# Building a Nanobody Surface for YedF

A single acidic side chain on a helix gives this site its character. It is a glutamate, flanked by two alanines that leave the helix surface low and greasy around it, so a binder must satisfy a negative charge and cover nonpolar ground in the same small area. The target is YedF, a putative sulfur carrier protein from bacteria, and the sequence used here may be only one domain of it. The binder is a nanobody, a single antibody domain that makes contact through three loops, CDR1 to CDR3.

Target sequence: MSQNIVPDFRLDMVGEPCPYPAVATLEAMPQLKKGQILEVVSDCPQSINNIPLDAQNHGYTVLDIQQDGPTIRYLIQR

Starting nanobody: QVQLVESGGGLVRPGGSLRLSCAASGSVFFILIMGWYRQAPGKQRELVARIRRYGRTDYADSVKGRFTISRDNAKNAVYLQMNSLKPEDTAVYYCNADGSDSTRYEYWGQGTQVTVSS

This is the structural model for those sequences.
């Protein structure tokens, strides 16, 4: 459970079409220091597949995924 | 800390054009939104135009068709092309950037004066 996790940075990608939430995540994650946490918020349906896969492929850790209607919140650690 | 530096303001006759530039230096993090606001004496600061990193734009109704916002993500720079200028466009124009962090952090430039008079 990740309910007490406080992200270091947040990307509000609501209203951005696919694939930009995933593109932004990949552009932003290298700018984090080791151990820092990025919150990404997306209403792009394909992001549920793309963001976790991209994180796995780059060695990042997905700490949480929560969906609230069309909106999906990701917590990703470098 | 992010510093925003505006340039390109000045005095111009009605119907003229100006191009405003603003560059961010020392970016704290990934800049999603950049834009321009303006404030005339005795009035509240109002949005003129803003642009998101991947190209989505918003314009105030009063400037649509006359002003064009663009950005250069590699330079963390934003530009405002102002055509068909009117005396009502006279104001101090402020560059704005919304940093992507959990603290609701915004950055503002010091402003550049645009004066449109005959």
């Amino acid at each position: 459970m990740s309910q007490n996790i406080v992200p270091d940075f947040r990307l509000d990608m609501v209203g951005e079409p696919c694939p930009y939430p995933a593109v932004a995540t990949l552009e932003a994650m290298p700018q984090l220091k080791k151990g820092q946490i990025l919150e990404v918020v997306s209403d792009c349906p394909q992001s549920i597949n793309n963001i976790p896969l991209d994180a796995q492929n780059h060695g990042y850790t997905v700490l949480d995924i929560q969906q609230d209607g069309p909106t999906i919140r990701y917590l990703i650690q470098r | 800390q992010v510093q925003l530096v505006e340039s390109g303001g000045g005095l111009v006759r009605p119907g003229g054009s100006l191009r405003l530039s603003c560059a961010a230096s020392g970016s704290v993090f990934f800049i999603l939104i950049m834009g321009w606001y303006r404030q005339a004496p005795g009035k509240q600061r109002e949005l003129v135009a803003r642009i998101r990193r991947y190209g989505r734009t918003d314009y105030a109704d009063s400037v649509k068709g006359r002003f064009t916002i663009s950005r250069d993500n590699a330079k963390n720079a934003v530009y405002l092309q102002m055509n068909s200028l009117k005396p009502e466009d006279t104001a101090v124009y402020y560059c704005n950037a919304d940093g992507s962090d959990s603290t609701r952090y915004e950055y503002w430039g010091q402003g550049t004066q645009v004066t449109v008079s005959s």

Residues are numbered sequentially along each chain as shown, not by an antibody scheme. Structures and binding effects alike are computed here, not measured, and they may be wrong.

The glutamate is the target's Glu27, and the alanines are Ala24 and Ala28. Next to this helix runs a strand carrying the target's Phe9, Arg10, Leu11 and Asp12, followed by a loop that leads to Glu16. In the starting model, CDR1 of the binder lays Phe29, Phe30 and Leu32 over the nonpolar patches. CDR2 supplies Arg52, Arg53, Tyr54 and Arg56, which handle the acidic side chains and the exposed backbone. CDR3 does little beyond a light touch. The starting nanobody is the first parent sequence, and a mutant takes over that role only if it comes out ahead.

## 1. p.Phe30Gly + p.Arg52Gly

In the parent sequence, the binder's Phe30 covers the target's Leu11, Ala24, Glu27 and Ala28, and its backbone hydrogen-bonds to Gln31. The binder's Arg52 forms a salt bridge with the target's Glu16, and its side chain hydrogen-bonds to the backbone of Asp12. Both become glycine.

The mutant comes out far behind in the prediction, and the parent sequence stands. The model no longer places the binder with any certainty, so there are no new contacts to read. Glycine offers neither a nonpolar surface nor a charge, which probably accounts for the loss, though the pair cannot be split.

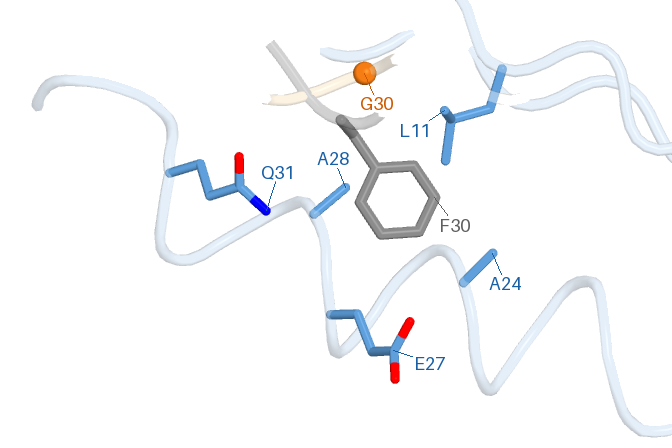
Close-up of p.Phe30Gly, with the old side chain in gray, the new one in orange and the target's Leu11, Ala24, Glu27, Ala28 and Gln31 in blue. Dashes in these pictures mark polar contacts in a single prediction; the text goes by what most predictions agree on, which may be fewer bonds.

## 2. p.Tyr54Ser + p.Ser102Asp

The binder's Tyr54 sits in CDR2 against the target's Met13, Tyr20, Val23 and Ala24, and its side chain hydrogen-bonds to the backbone of Ala24 and to Glu27. Ser102, in CDR3, only grazes the target's Phe9 and Arg10. The first becomes serine, the second aspartate.

By the score this mutant is far inferior, so nothing is carried forward. The binder's placement becomes unreliable. Serine keeps a hydroxyl but loses the aromatic ring, and that missing bulk is a likely contributor; what Asp102 adds or costs remains unknown.

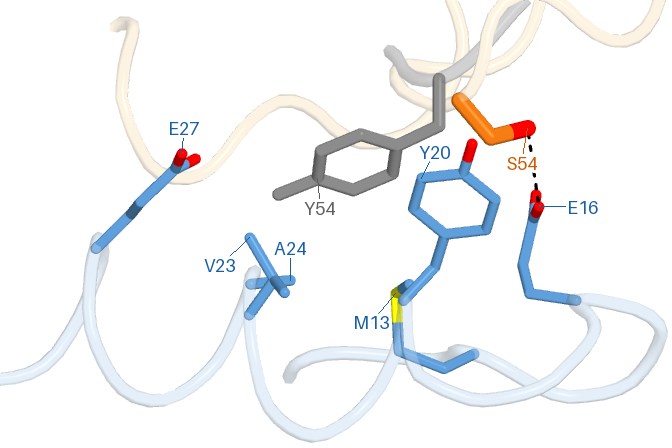
Close-up of p.Tyr54Ser with the target's Met13, Glu16, Tyr20, Val23, Ala24 and Glu27.

## 3. p.Phe29Arg + p.Arg53Met

Here a nonpolar residue becomes charged and a charged one becomes nonpolar. The binder's Phe29 rests on the target's Phe9, Ala28, Gln31 and Leu32, while Arg53 pairs with Glu27 in a salt bridge.

The mutant comes out behind in the prediction, by a plain margin, and the parent sequence is kept. The binder shifts on the target. Arg29 still lies on Phe9 and its side chain hydrogen-bonds to the backbone of Gln31; Met53 now covers the target's Leu11 and Ala24. Meanwhile the binder's Phe30 gains Phe9 but gives up Leu11, Ala24 and Glu27. Methionine has no charge to offer Glu27, which may be part of the cost, but the two replacements cannot be judged separately.

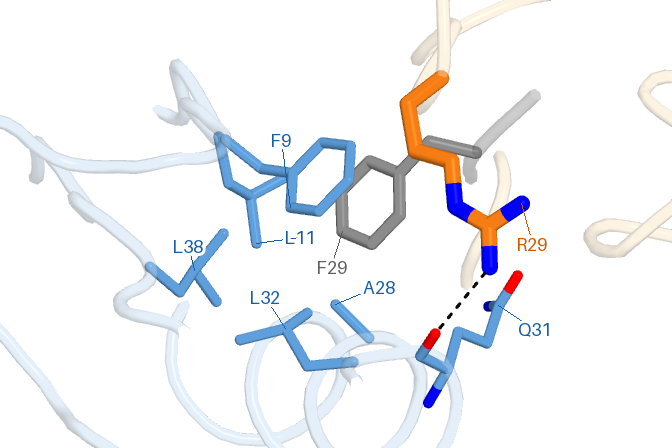
Close-up of p.Phe29Arg with the target's Phe9, Leu11, Ala28, Gln31, Leu32 and Leu38.

## 4. p.Tyr54Phe

This replacement removes one hydroxyl and leaves the ring. In the parent sequence, the binder's Tyr54 combines nonpolar contact with Met13, Tyr20, Val23 and Ala24 with side-chain hydrogen bonds to Glu27 and the backbone of Ala24.

Phenylalanine is inferior by the score, plainly though not drastically, and tyrosine stays. The new pose is too uncertain to say what Phe54 touches. Since phenylalanine cannot form those side-chain hydrogen bonds, their loss is the likely reason.

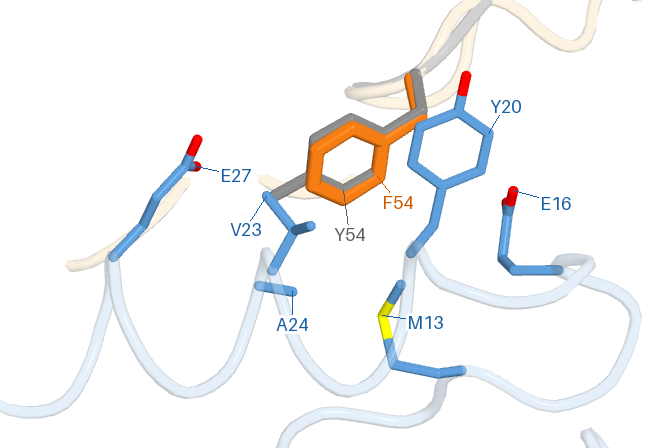
Close-up of p.Tyr54Phe with the target's Met13, Glu16, Tyr20, Val23, Ala24 and Glu27.

## 5. p.Tyr54Pro

The same binder position now receives proline, so the tyrosine ring beside the target's Tyr20 and Val23 and the hydroxyl near Glu27 both disappear.

This mutant falls far behind in the prediction, and the parent sequence is unchanged. No dependable arrangement of the two proteins emerges. Proline is smaller, is not aromatic and has no polar group on its side chain, so it probably replaces neither half of what tyrosine does.

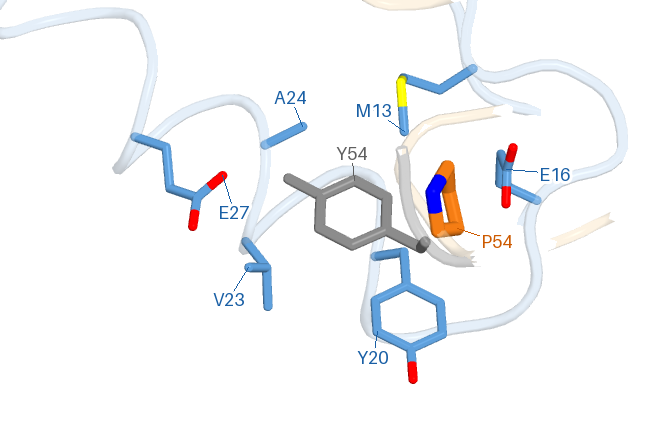
Close-up of p.Tyr54Pro with the target's Met13, Glu16, Tyr20, Val23, Ala24 and Glu27.

## 6. p.Phe30Ser

The binder's Phe30 returns, this time alone. Its ring covers the target's Leu11, Ala24, Glu27 and Ala28, and its backbone hydrogen-bonds to Gln31. Serine takes its place.

By the score, the mutant is far inferior and is not kept. The model loses its grip on where the binder sits. The backbone hydrogen bond does not depend on the phenylalanine side chain, so the more likely cause is the exchange of a large nonpolar ring for a small polar group over a largely nonpolar patch.

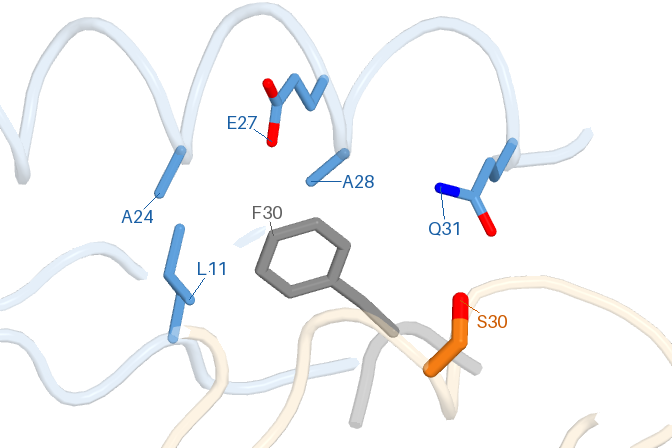
Close-up of p.Phe30Ser with the target's Leu11, Ala24, Glu27, Ala28 and Gln31.

## 7. p.Arg52Asp

The binder's Arg52 reaches the loop end of the site, where it forms a salt bridge with the target's Glu16 and a side-chain hydrogen bond to the backbone of Asp12. Aspartate reverses its charge.

The result is far behind in the prediction, and arginine remains. The computed complex is not reliable enough to show new contacts. A negative side chain facing the target's acidic Glu16 should be repelled rather than attracted, which offers a simple explanation.

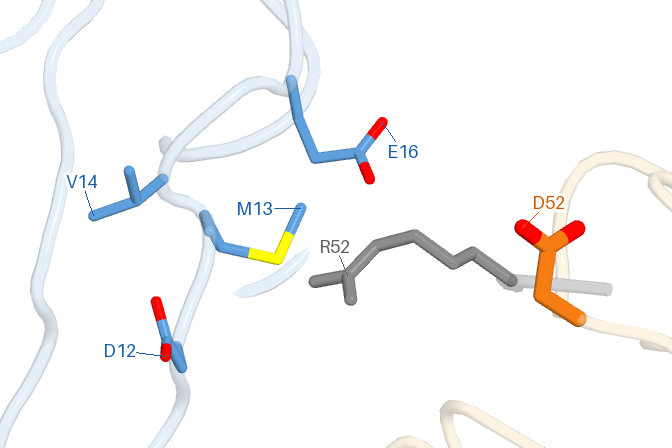
Close-up of p.Arg52Asp with the target's Asp12, Met13, Val14 and Glu16.

## 8. p.Phe29Pro + p.Ser100Val

One replacement falls in CDR1, where the binder's Phe29 lies against the target's Phe9, Ala28, Gln31 and Leu32. The other falls in CDR3, where Ser100 has no lasting contact with the target.

The mutant is superior by the score, by a plain margin, and becomes the new parent sequence with both replacements. Pro29 does little more than brush Gln31, while Val100 settles on the target's Phe9 and Leu11. A nonpolar valine suits those two nonpolar residues, and this may help offset the contacts lost with Phe29. The replacements came together, however, so neither can claim the gain.

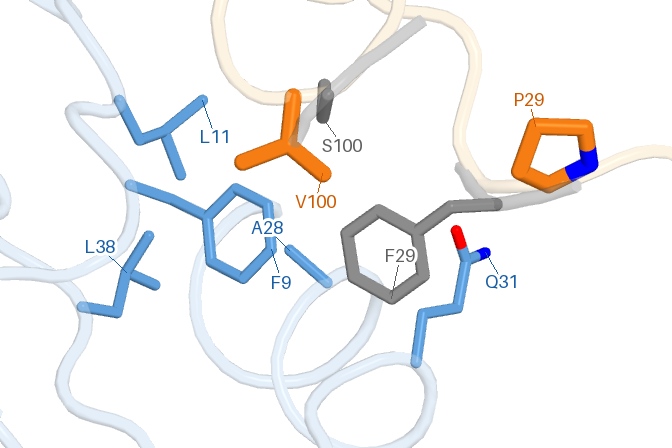
Close-up of p.Phe29Pro + p.Ser100Val with the target's Phe9, Leu11, Ala28, Gln31 and Leu38.

## 9. p.Leu32Gln + p.Tyr54Leu

In the new parent sequence, the binder's Leu32 lies on the target's Leu11, and Tyr54 keeps all its earlier contacts, including those with Glu27. Glutamine replaces the leucine, and leucine replaces the tyrosine.

This mutant comes out far behind in the prediction, so both original residues stay. Its pose cannot be trusted. Leu54 would be nonpolar but has neither ring nor hydroxyl, and Gln32 would set a polar group against Leu11. Either could hurt, and the result does not say which matters more.

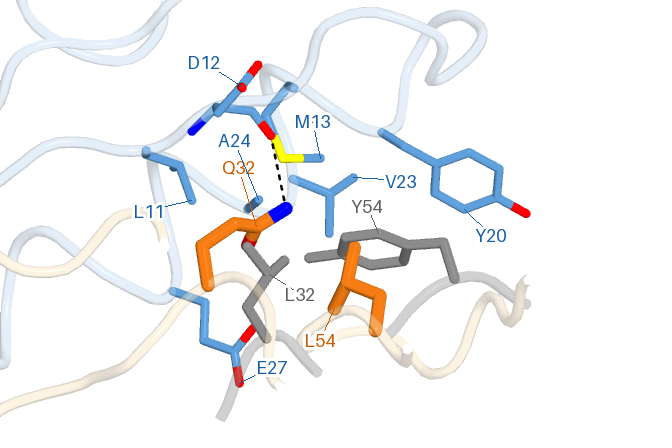
Close-up of p.Leu32Gln + p.Tyr54Leu with the target's Leu11, Asp12, Met13, Tyr20, Val23, Ala24 and Glu27.

## 10. p.Tyr54Trp + p.Ser102Leu

Tyrosine gives way to the larger aromatic tryptophan at binder position 54, over the target's Met13, Tyr20, Val23 and Ala24. In CDR3, Ser102, which has no stable contact in this parent sequence, becomes leucine.

By the score the mutant is far inferior, and neither replacement is carried forward. The model finds no position for the binder that it can support. Tryptophan's extra size may not fit where tyrosine sits, but with two changes present, this mutant alone cannot assign the blame.

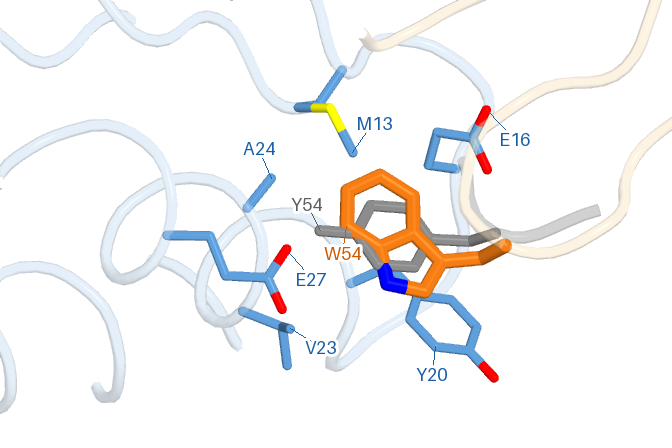
Close-up of p.Tyr54Trp with the target's Met13, Glu16, Tyr20, Val23, Ala24 and Glu27.

## 11. p.Arg52Lys

This replacement preserves the positive charge. The binder's Arg52 has two partners: Glu16, through a salt bridge, and the backbone of Asp12, through a side-chain hydrogen bond.

Lysine comes out behind in the prediction, a plain loss rather than a large one, and arginine stays. Here the pose can be read: Lys52 keeps the salt bridge with the target's Glu16 but loses the hydrogen bond to Asp12. That lost contact is the likely cost, which suggests that charge alone is not enough here.

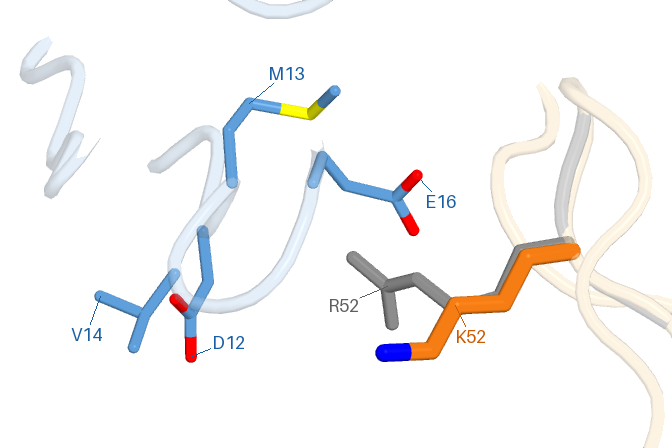
Close-up of p.Arg52Lys with the target's Asp12, Met13, Val14 and Glu16.

## 12. p.Arg53Phe + p.Asp101Asn

The binder's Arg53 holds its salt bridge with the target's Glu27. Asp101, in CDR3, lies against the target's Phe9, and its side chain hydrogen-bonds to the backbone of the target's Arg10. They become phenylalanine and asparagine.

The mutant is far inferior by the score, and the parent sequence carries on. The interface is no longer modelled with confidence. Both replacements remove a charge, and Phe53 in particular cannot pair with Glu27; that may explain part of the drop, but the share due to Asn101 is unknown.

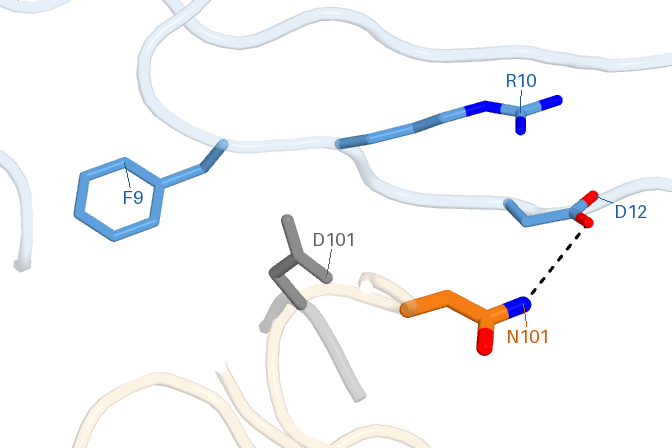
Close-up of p.Asp101Asn with the target's Phe9, Arg10 and Asp12.

## 13. p.Tyr54Trp

Tryptophan appears at binder position 54 again, now without a partner. The tyrosine it replaces touches the target's Met13, Tyr20, Val23 and Ala24 and hydrogen-bonds to Glu27 and the backbone of Ala24.

The mutant again comes out far behind in the prediction, and tyrosine remains. The binder's position is still unresolved. Tryptophan is therefore damaging by itself in the model, probably because it is bulkier and lacks the hydroxyl. Aromatic character alone does not meet the need here.

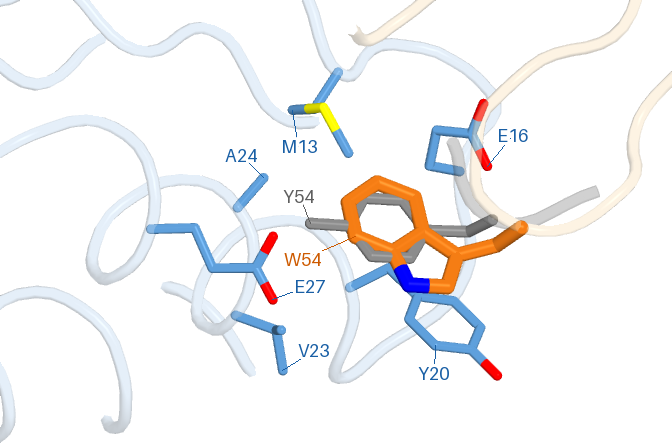
Close-up of p.Tyr54Trp as a single replacement, with the target's Met13, Glu16, Tyr20, Val23, Ala24 and Glu27.

## 14. p.Arg56Tyr

At the far end of CDR2, the binder's Arg56 forms a salt bridge with the target's Glu16 in the current parent sequence. In the starting model, its side chain instead hydrogen-bonded to the backbone of Gly15. Tyrosine replaces it.

By the score, this is far inferior, and the arginine is retained. No believable set of contacts replaces the old one. Tyrosine is neutral and cannot form a salt bridge with Glu16, so the lost charge is a reasonable explanation.

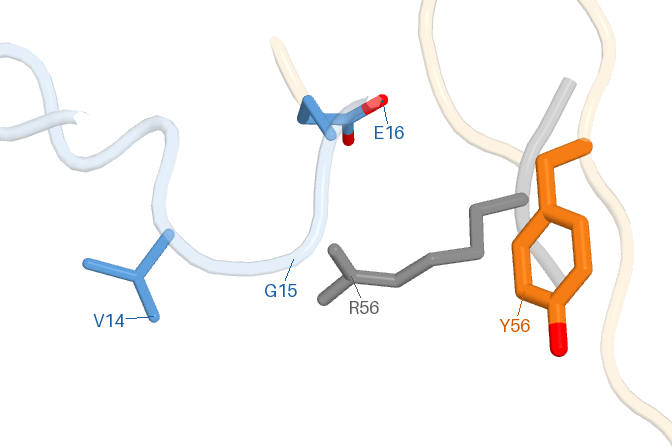
Close-up of p.Arg56Tyr with the target's Val14, Gly15 and Glu16.

## 15. p.Gly55Ser

The binder's Gly55 lies between Tyr54 and Arg56 and has no stable contact with the target. Serine adds a small polar side chain.

Even so, the mutant comes out far behind in the prediction, and glycine stays. The modelled complex becomes uncertain. The contacts do not explain this, since none were there to lose. The added side chain might disturb the loop that holds Tyr54 and Arg56, but that is only a possibility.

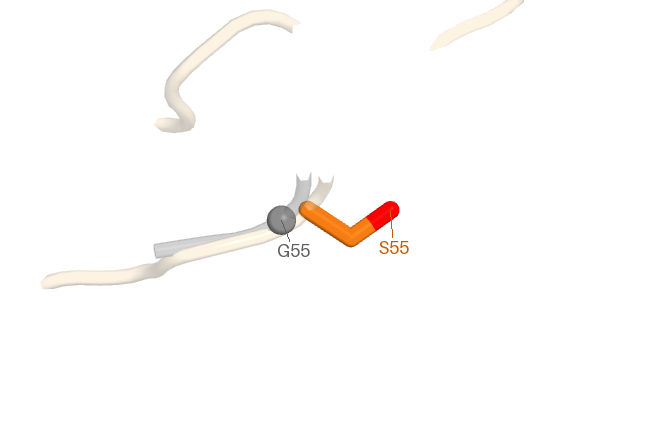
Close-up of p.Gly55Ser, where no target residue is close enough to be drawn.

## 16. p.Pro29Thr + p.Arg104Tyr

The binder's Pro29 barely reaches the target's Gln31. Arg104, in CDR3, hydrogen-bonds through its side chain to the backbone of Asp8. Threonine and tyrosine replace them.

This mutant is inferior by the score, by a plain margin, and is set aside. Thr29 makes the same faint contact as proline did, while Tyr104 finds no lasting partner. The binder's Asp101 also loses its contact with the target's Phe9. The missing hydrogen bond to Asp8 may contribute, although the paired replacements prevent a firm assignment.

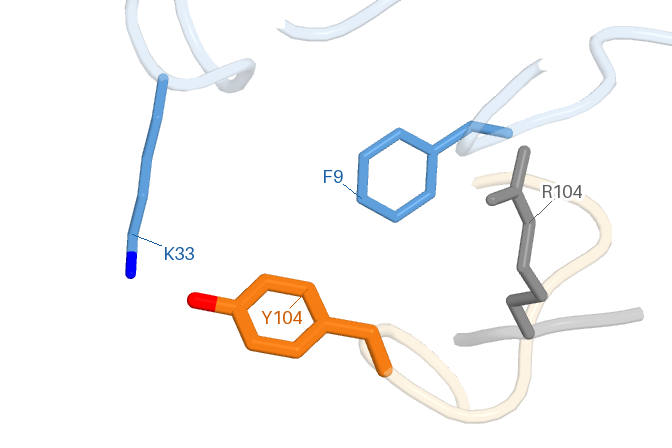
Close-up of p.Arg104Tyr with the target's Phe9 and Lys33.

## 17. p.Ser102Leu

The binder's Ser102 has no stable contact in the parent sequence. Leucine takes its place, as it did beside Trp54 in mutant 10, but now Tyr54 is intact.

The mutant is far superior by the score and becomes the parent sequence. Leu102 spreads over the target's Pro7, Asp8, Phe9 and Arg10, and its backbone pairs with the backbone of Asp8 through a hydrogen bond. Val100 gives up its contact with Phe9. The larger nonpolar side chain probably helps by covering a stretch of strand and loop that serine left open.

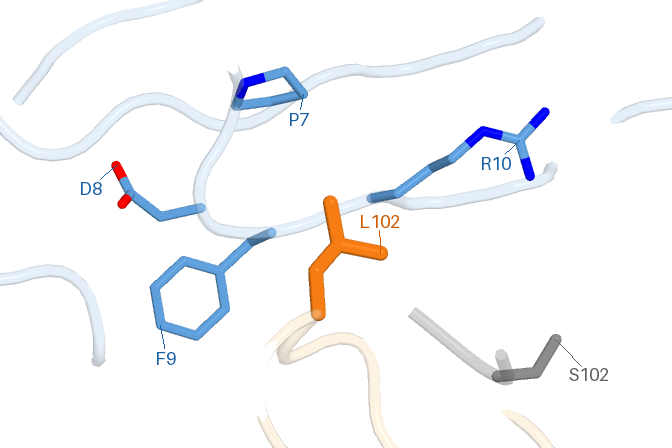
Close-up of p.Ser102Leu with the target's Pro7, Asp8, Phe9 and Arg10.

## 18. p.Phe30Arg

The binder's Phe30 still covers the target's Leu11, Ala24, Glu27 and Ala28, with its backbone hydrogen-bonded to Gln31. Arginine brings length and a positive charge to the same place.

It comes out far behind in the prediction, and phenylalanine stays. The binder cannot be placed with assurance. Glu27 is nearby, yet a positive charge does not rescue the mutant, probably because arginine is a poor substitute for a nonpolar ring over Leu11 and the two alanines.

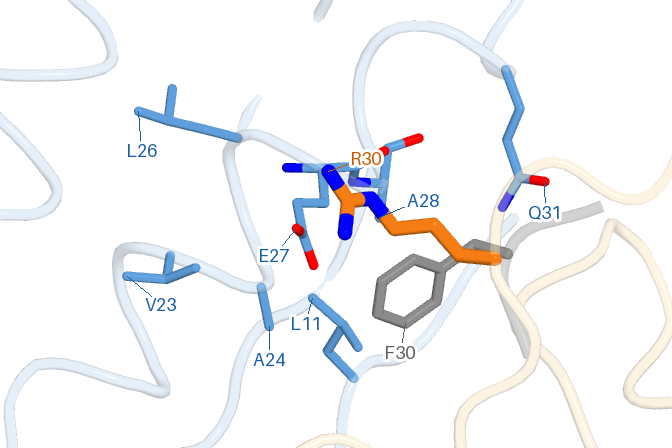
Close-up of p.Phe30Arg with the target's Leu11, Val23, Ala24, Leu26, Glu27, Ala28 and Gln31.

## The final design

The best design is therefore mutant 17. It differs from the starting nanobody by p.Phe29Pro + p.Ser100Val + p.Ser102Leu and is far superior to it by the score, with an interface the model predicts confidently.

Final nanobody: QVQLVESGGGLVRPGGSLRLSCAASGSVPFILIMGWYRQAPGKQRELVARIRRYGRTDYADSVKGRFTISRDNAKNAVYLQMNSLKPEDTAVYYCNADGVDLTRYEYWGQGTQVTVSS

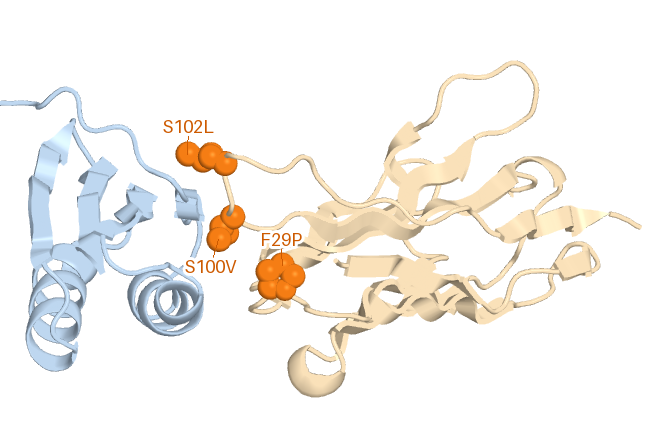
The whole final complex, with the target in pale blue, the binder in pale orange and the side chains that differ from the start shown as orange spheres.

## What this target wants from a binder

The predictions favor a binder that meets the helix with one aromatic residue of each kind. At binder position 30, phenylalanine covers the target's Leu11, Ala24 and Ala28; serine and arginine each fail there alone, and glycine fails in a pair. At position 54, tyrosine supplies both a ring and a hydroxyl. Phenylalanine loses least, while proline and tryptophan lose heavily on their own, as do serine and leucine in pairs.

Around that core, the predictions favor arginines facing the acidic residues. Position 52 wants arginine in particular: lysine keeps the salt bridge with Glu16 but still falls behind, and aspartate fares much worse. Arginine is also favored at position 56. At position 53, opposite Glu27, the case is softer, because both nonpolar replacements arrived with a second change.

CDR3 is where the model finds room to improve. Leucine at position 102, over the target's Pro7 to Arg10, has the clearest support. Valine at position 100 is promising but entered together with Pro29, so its own value is unproven. Phe29 appears dispensable in that combination, and the evidence for keeping Leu32, Asp101 and Arg104 comes only from paired replacements.

What the predictions advise against is polar or charged side chains in place of Phe30, negative charge near Glu16, and aromatic swaps at position 54 that drop the hydroxyl. They also favor leaving Gly55 alone, even though its contacts do not show why.